The target was a bacterial UBC core domain-containing protein.

Target sequence: MDFTLPEEDIEFLNNLGLRWEALSNAGLWLLIYDYPIPEGYNTSTVQIALMISPNYPAAEIDMAYFFPALQKKNGRTISALSYQIIDGRSFQRWSRHREPGEWRPGVDNVQTHLTLVDNWVLNDLKR

Starting minibinder sequence: MSRQDFFKKNLLLDQLKKEMVEAGQSPDFIRKTLKAMEKLANKDIEKNNKEAEELIEFFEELKKQ

Co-folded model of the target and the binder:
Amino acid sequence: MDFTLPEEDIEFLNNLGLRWEALSNAGLWLLIYDYPIPEGYNTSTVQIALMISPNYPAAEIDMAYFFPALQKKNGRTISALSYQIIDGRSFQRWSRHREPGEWRPGVDNVQTHLTLVDNWVLNDLKR
Amino acid sequence: MSRQDFFKKNLLLDQLKKEMVEAGQSPDFIRKTLKAMEKLANKDIEKNNKEAEELIEFFEELKKQ
Repeated sequence: MDFTLPEEDIEFLNNLGLRWEALSNAGLWLLIYDYPIPEGYNTSTVQIALMISPNYPAAEIDMAYFFPALQKKNGRTISALSYQIIDGRSFQRWSRHREPGEWRPGVDNVQTHLTLVDNWVLNDLKR
Repeated sequence: MSRQDFFKKNLLLDQLKKEMVEAGQSPDFIRKTLKAMEKLANKDIEKNNKEAEELIEFFEELKKQ
């Protein structure tokens, strides 16, 4: 564990029951393993990487990164993607954002960001 | 917990957070409410989802005032 998250986030991650790591290499990265993916994608689980600002939780968590890359079974494309090497693997970045001012320190955290990411992944199946 | 229940729960928690923010609830109240609803989800997902939906309806009504 290369950096420390707030105690509330550590408690949440431990209760989630999935392996996770906090890595400091070309940024601060929270990696979560075997994260569930809904039916309709090429895989049932992924690694998620989240970039953590040094000013988190005052600064937001933004976007989400997946390995392996997600593809929809229906053959439709996912928009606004790019790829980045994180921890030696090419993660698929989803360029999705909260509205300006939507991040609320004291409310928003790793858990609320993951629920937003789940929403993004589920909503893309409708497109 | 099934994958379906996992995502259903998280969608409701996201919706509940948004409704409480729009209703002007305090950060402390929002945090405590989200924690309580998730804890209950792990014990009775069907019951907790119904309770969260009722709470969302309550805050939607508050926004109209």

Every structure and outcome described here came from prediction, and none was measured.

The first mutant combined Phe7→Val and Leu11→His in the binder's first helix, and it scored far below the starting design, which served as the initial reference. Phe7 had rested against target Pro36, Ile37, Pro38, Asp118 and Leu122, and Leu11 against target Asn119 and Leu122. The mutant could not be placed reliably on the target. A smaller side chain and a more polar one probably covered this largely nonpolar patch poorly, although their effects were not separated.

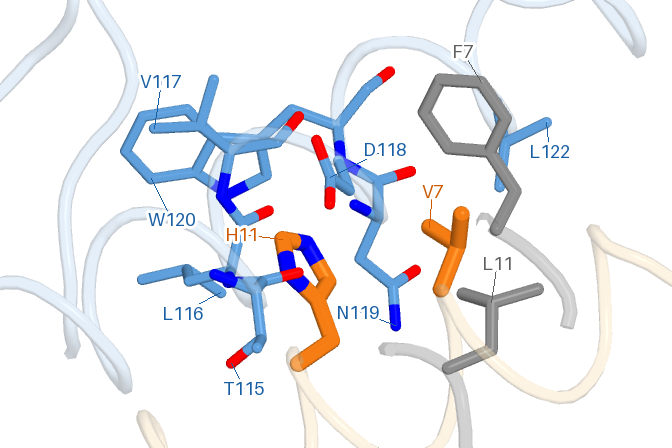
Phe7→Val and Leu11→His are overlaid on the reference pose near target Asp118, Asn119 and Leu122, with old side chains gray, new ones orange and target residues blue. Dashes in these pictures mark polar contacts in a single prediction; the text counts only contacts that most of the models share.

Lys17→Ser, further along the first helix, underperformed the reference in silico. The lysine had formed a salt bridge with target Asp108 and lain against Val107 and Thr112, despite the nearby positive charge of target Arg98. No dependable pose emerged, but serine is short and uncharged and would be expected to give up both the bridge and the packing.

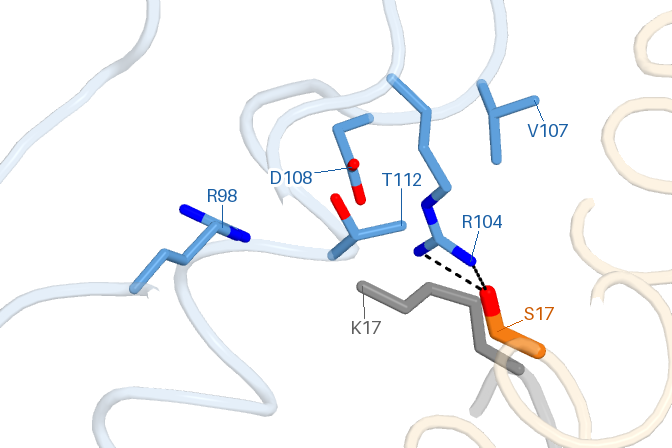
Lys17→Ser is shown with target Arg98, Val107, Asp108 and Thr112.

Gln25→Asp, in the loop between the binder's helices, came out about level with the reference and was not kept. The glutamine had only grazed target Arg104, and the aspartate made no lasting contact, so little appeared to be at stake.

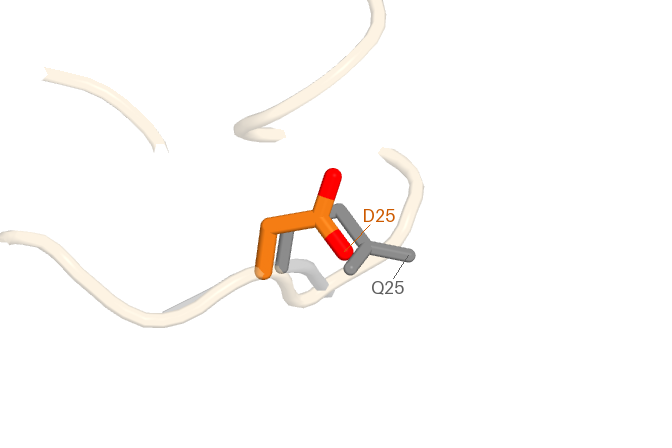
Gln25→Asp is shown with no target residue close enough to be drawn.

Pro27→Asp, near the start of the second helix, came out far ahead in the prediction. Proline had packed against target Val107; aspartate preserved that contact and added a salt bridge to target Arg104. Elsewhere, binder Asp14 gained contact with target Thr115, while binder Lys17 lost contact with target Thr112. Pairing a negative charge with the arginine on this target loop was the likeliest source of the gain. This mutant became the reference.

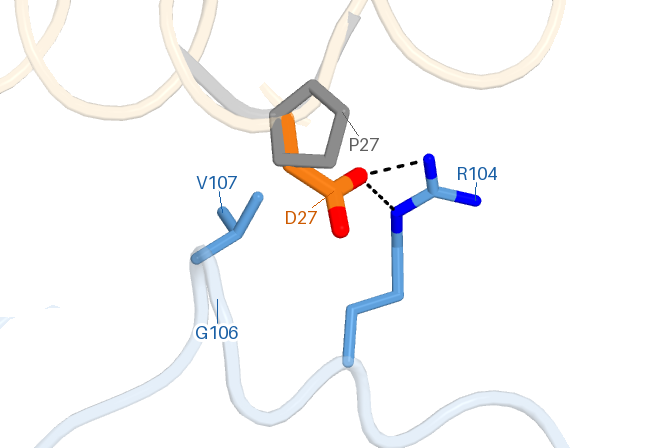
Pro27→Asp is shown beside target Arg104, Gly106 and Val107.

With Arg3→Lys and Asp14→Tyr, both in the first helix, predicted affinity was higher than for the reference. Arg3 had touched target Pro36 and Ser44 and formed a salt bridge with Glu39. Lys3 gave up that bridge, packed against target Pro36 and Ile37, and hydrogen-bonded to the backbone of Ile37 and Ser44. Asp14 had contacted target Thr115 and hydrogen-bonded to Asn119, whereas Tyr14 lay across Thr115, Leu116 and Asn119. Binder Arg31 also lost a salt bridge with target Glu8. Either the ring's broader coverage of the target helix or the backbone hydrogen bonds could have outweighed these losses. Both mutations were carried forward.

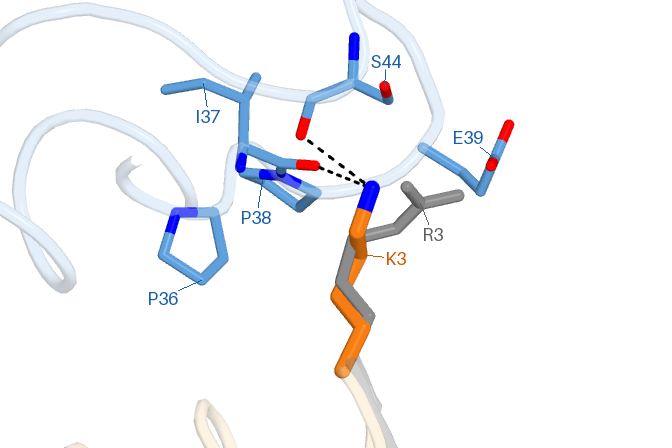
Arg3→Lys is shown with target Pro36, Ile37, Glu39 and Ser44.

The second-helix pair Glu38→Arg and Asn42→Lys scored below the new reference. Glu38 had hydrogen-bonded to target Gln111; the arginine instead packed against target Gln111 and Glu8 and formed a salt bridge with the latter. Binder position 42 had no persistent target contact before or after. The contacts did not reveal which mutation was responsible, and neither was retained.

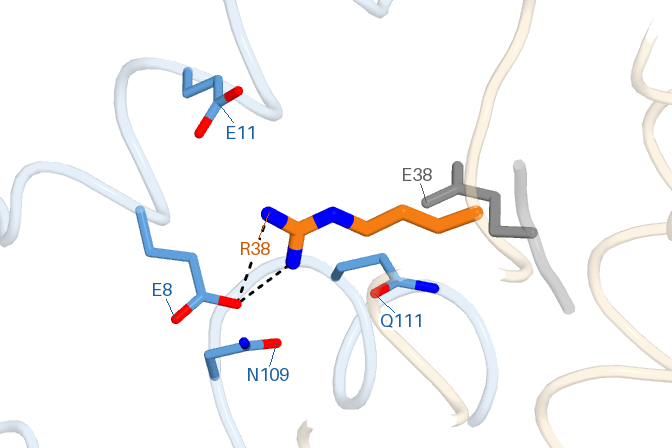
Glu38→Arg is shown near target Glu8, Glu11, Asn109 and Gln111.

Arg31→Lys, also in the second helix, left predicted affinity essentially unchanged. The arginine had only brushed target Gly106 and Val107. The lysine formed a salt bridge with target Glu8, packed against Val107 and hydrogen-bonded to its backbone. These contacts brought no evident benefit, perhaps because polar groups must shed water to pair, and the reference kept Arg31.

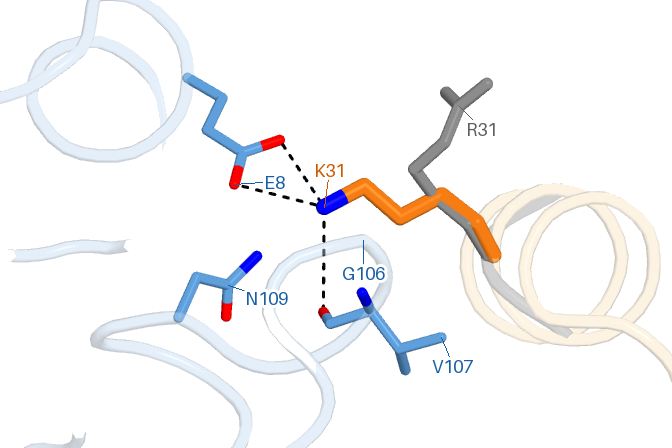
Arg31→Lys is shown with target Glu8, Gly106, Val107 and Asn109.

Asn42→Lys on its own fell far behind the reference in the prediction. Neither side chain engaged the target steadily. Elsewhere, binder Asn10 and Glu38 gained packing with target Asp118 and Gln111, respectively, while binder Lys3 and Leu11 lost packing with target Ile37 and Asn119. These shifts did not readily explain so large a drop. The result did suggest that Lys42, rather than Arg38, had been the liability in the earlier pair.

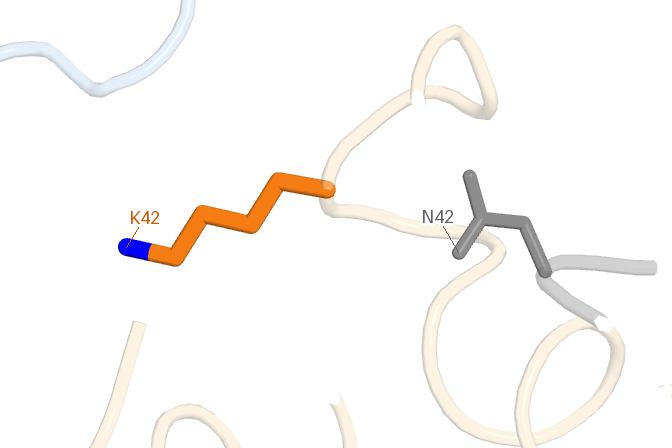
Asn42→Lys is shown with the old binder overlaid on the new pose and no target residue near enough to be drawn.

Combining Leu13→Phe in the first helix with Asn42→Lys gave a mutant that scored far below the reference. Leu13 had made only glancing contact with target Gln111 and Thr115, and the mutant's placement was too uncertain to show what the ring did. Because Lys42 alone had been very costly, the result said little about phenylalanine.

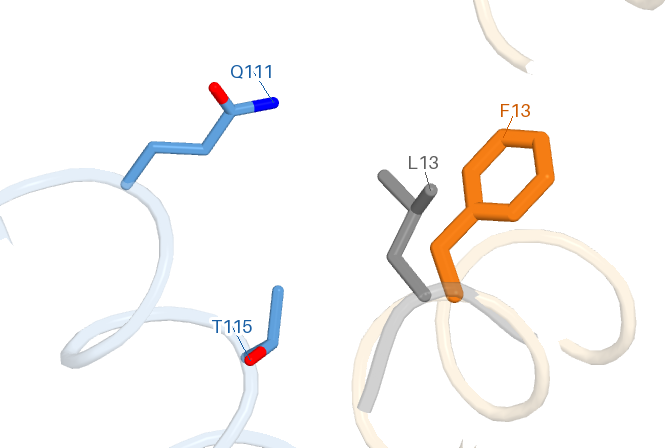
Leu13→Phe is overlaid on the reference pose beside target Gln111 and Thr115.

The triple mutant Leu12→Ala, Arg31→Lys and Asn42→Lys underperformed the reference by a wide margin in silico. Leu12, in the first helix, and Asn42 had lacked stable target contacts, and Arg31 had scarcely reached the target. No reliable complex was predicted. Since Lys31 alone had been neutral, Lys42 was again the main suspect, although losing Leu12 might also have weakened the binder's own fold.

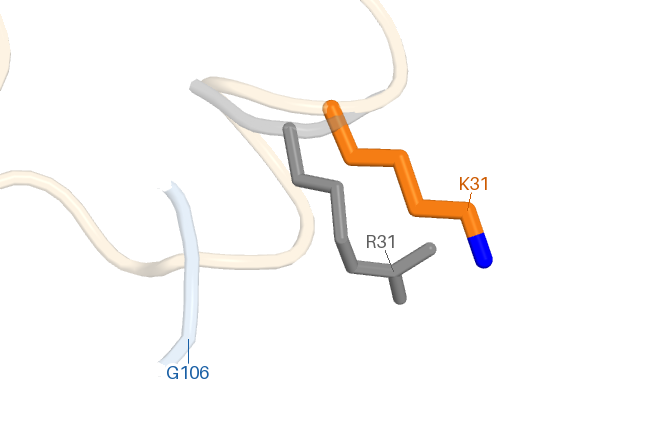
Arg31→Lys is overlaid on the reference pose near target Gly106.

Predicted affinity was far lower with Asp27→Trp than for the reference. The mutation removed the carboxylate that had paired with target Arg104 and put a bulky ring where aspartate had met target Val107. The mutant had no trustworthy pose. As aspartate had now scored far above both proline and tryptophan, this site appeared to favor a small acidic side chain over nonpolar contact alone.

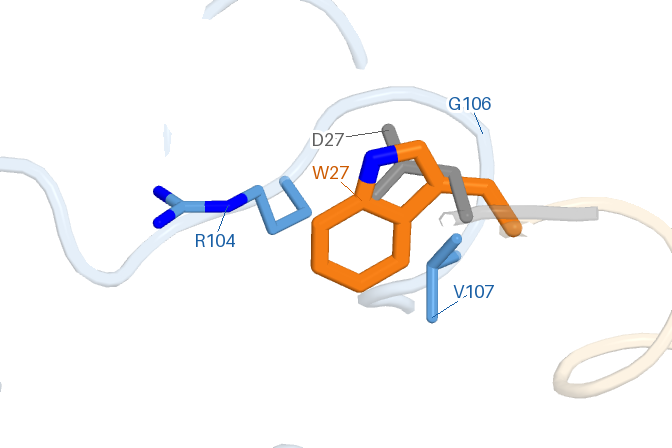
Asp27→Trp is shown with target Arg104, Gly106 and Val107.

Asn10→Asp, in the first helix, came out far behind the reference. Asn10 had sat against target Thr115 and hydrogen-bonded to target Asp118. Aspartate has nearly the same shape, but it lacks the amide's hydrogen-bond donor and would bring a negative charge up to another carboxylate. That repulsion was a plausible cause, though the mutant could not be positioned well enough to show it.

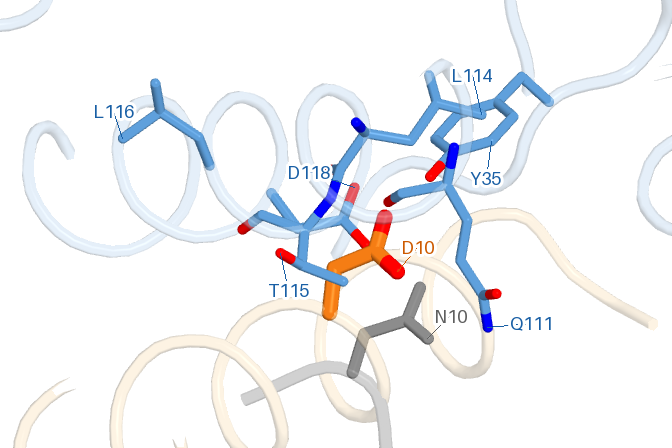
Asn10→Asp is overlaid on the reference pose among target Tyr35, Leu114, Thr115 and Asp118.

A mutant carrying Lys3→Met, Val21→Glu and Glu38→Leu scored far below the reference. Met3 still touched target Pro36 but lost the packing with Ile37 and the hydrogen bonds to the target backbone. Glu21, late in the first helix, kept valine's contact with target Arg104 but came close to the like charge of target Asp108. Leu38 traded the hydrogen bond to target Gln111 for contact with target Phe12.

Elsewhere, binder Lys18 and Arg31 gained salt bridges with target Glu102 and Glu8, respectively, and binder Lys17 regained target Thr112 and was no longer near Arg98. The lost hydrogen bonds and new repulsion may have outweighed these gains, but no single mutation could be blamed.

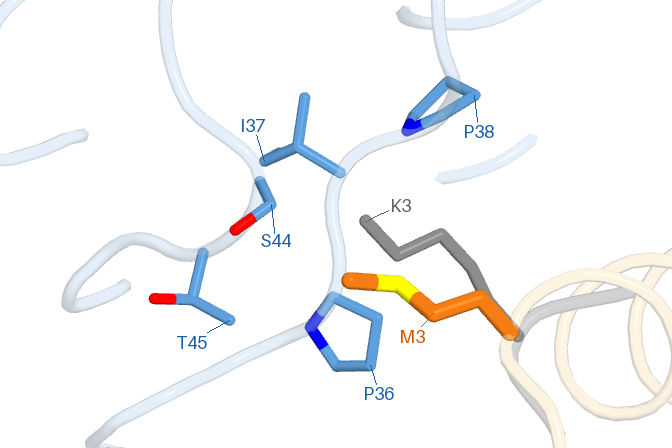
Lys3→Met is shown with target Pro36, Ile37, Pro38 and Ser44.

Together, Phe6→Lys, Phe7→Tyr and Arg31→Asn greatly underperformed the reference in silico. Phe6, in the first helix, had packed against target Leu16, Tyr35 and Pro36, next to the patch covered by Phe7, while Arg31 had made little contact. The prediction did not settle on a convincing pose. Introducing a charge and a hydroxyl at this largely nonpolar surface was probably unfavorable, although a role for Asn31 could not be excluded.

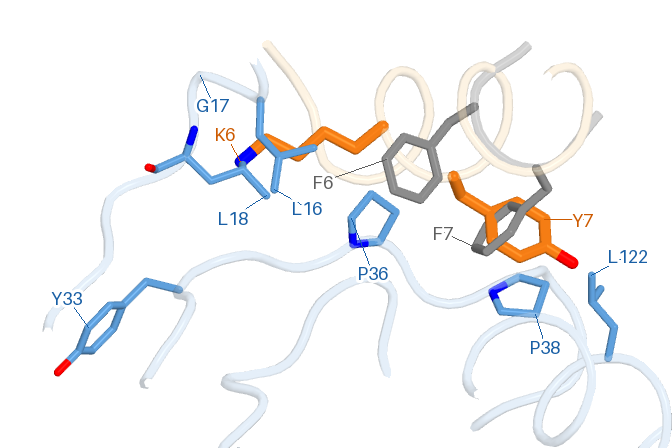
Phe6→Lys and Phe7→Tyr are overlaid on the reference pose near target Leu16, Pro36, Pro38 and Leu122.

Phe6→Val with Lys17→Asn gave much lower predicted affinity than the reference. Valine offered less surface than the ring that had met target Tyr35 and Pro36, and asparagine could not replace the salt bridge to target Asp108. The mutant's own contacts were uncertain and the mutations were not separated, but the outcome agreed with earlier mutants that had replaced either residue.

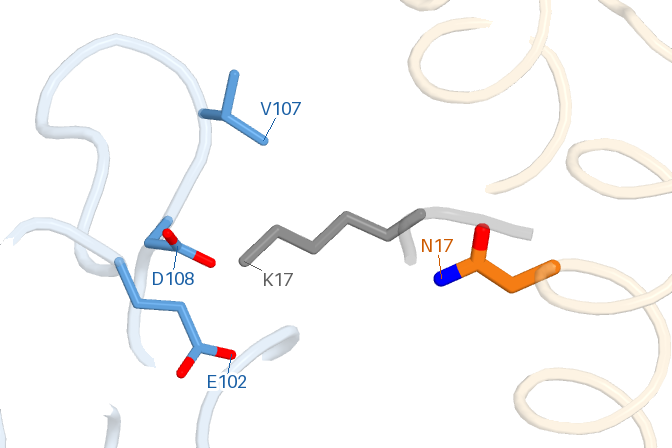
Lys17→Asn is overlaid on the reference pose with target Glu102, Val107 and Asp108.

The combination of Leu13→Phe, Val21→Arg and Arg31→Lys outperformed the reference in silico. Where Leu13 had hardly reached the target helix, Phe13 packed against its Gln111, Thr112 and Thr115. Arg21 kept valine's contact with target Arg104 despite their like charges, lay against target Glu102, and hydrogen-bonded to the backbone of Gly101 and Glu102. Lys31 again paired with target Glu8 and the Val107 backbone, and binder Lys17 regained contact with target Thr112.

Because Lys31 alone had been neutral, the gain probably involved the larger ring, the arginine's hydrogen bonds or both. The result also supported Lys42 as the burden in the earlier Phe13 mutant. All three mutations were kept.

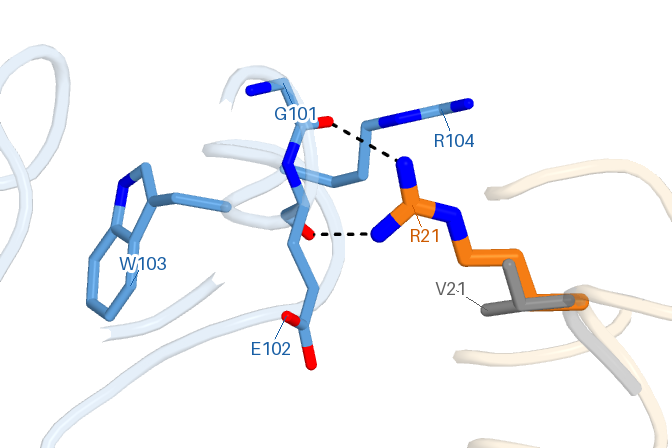
Val21→Arg is shown with target Gly101, Glu102, Trp103 and Arg104.

This mutant was the best design overall, scoring far above the start with a confidently predicted interface. It carried Arg3→Lys, Leu13→Phe, Asp14→Tyr, Val21→Arg, Pro27→Asp and Arg31→Lys.

Final sequence: MSKQDFFKKNLLFYQLKKEMREAGQSDDFIKKTLKAMEKLANKDIEKNNKEAEELIEFFEELKKQ

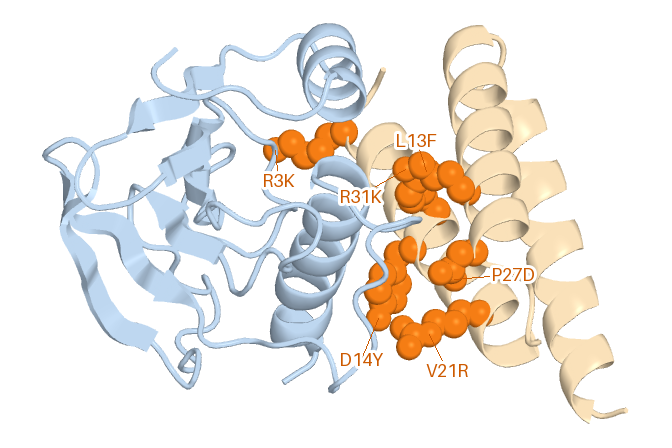
The whole final complex is shown with the target pale blue, the binder pale orange and side chains that differ from the start as orange spheres.

The predictions favored a first helix with large nonpolar or aromatic side chains: Phe6 and Phe7 around target Pro36, and Leu11, Phe13 and Tyr14 along the target helix from Gln111 to Leu122. Support for these came from contacts and combined mutations. Single mutations gave clearer evidence for matched polar groups, namely a small acid at binder position 27 facing target Arg104, a neutral hydrogen-bond donor at 10 facing target Asp118, and a long basic side chain at 17 facing target Asp108. The best design also reached the target backbone with basic residues at 3, 21 and 31, and retained Ile30 against target Val107 and Glu38 against target Gln111.

The predictions disfavored aspartate at binder position 10, serine at 17, tryptophan at 27 and lysine at 42, the last despite its lack of steady target contact. They also disfavored combinations that made positions 6, 7 and 11 smaller or more polar, or that removed the hydrogen bonds at 3 and 38 while placing an acid at 21.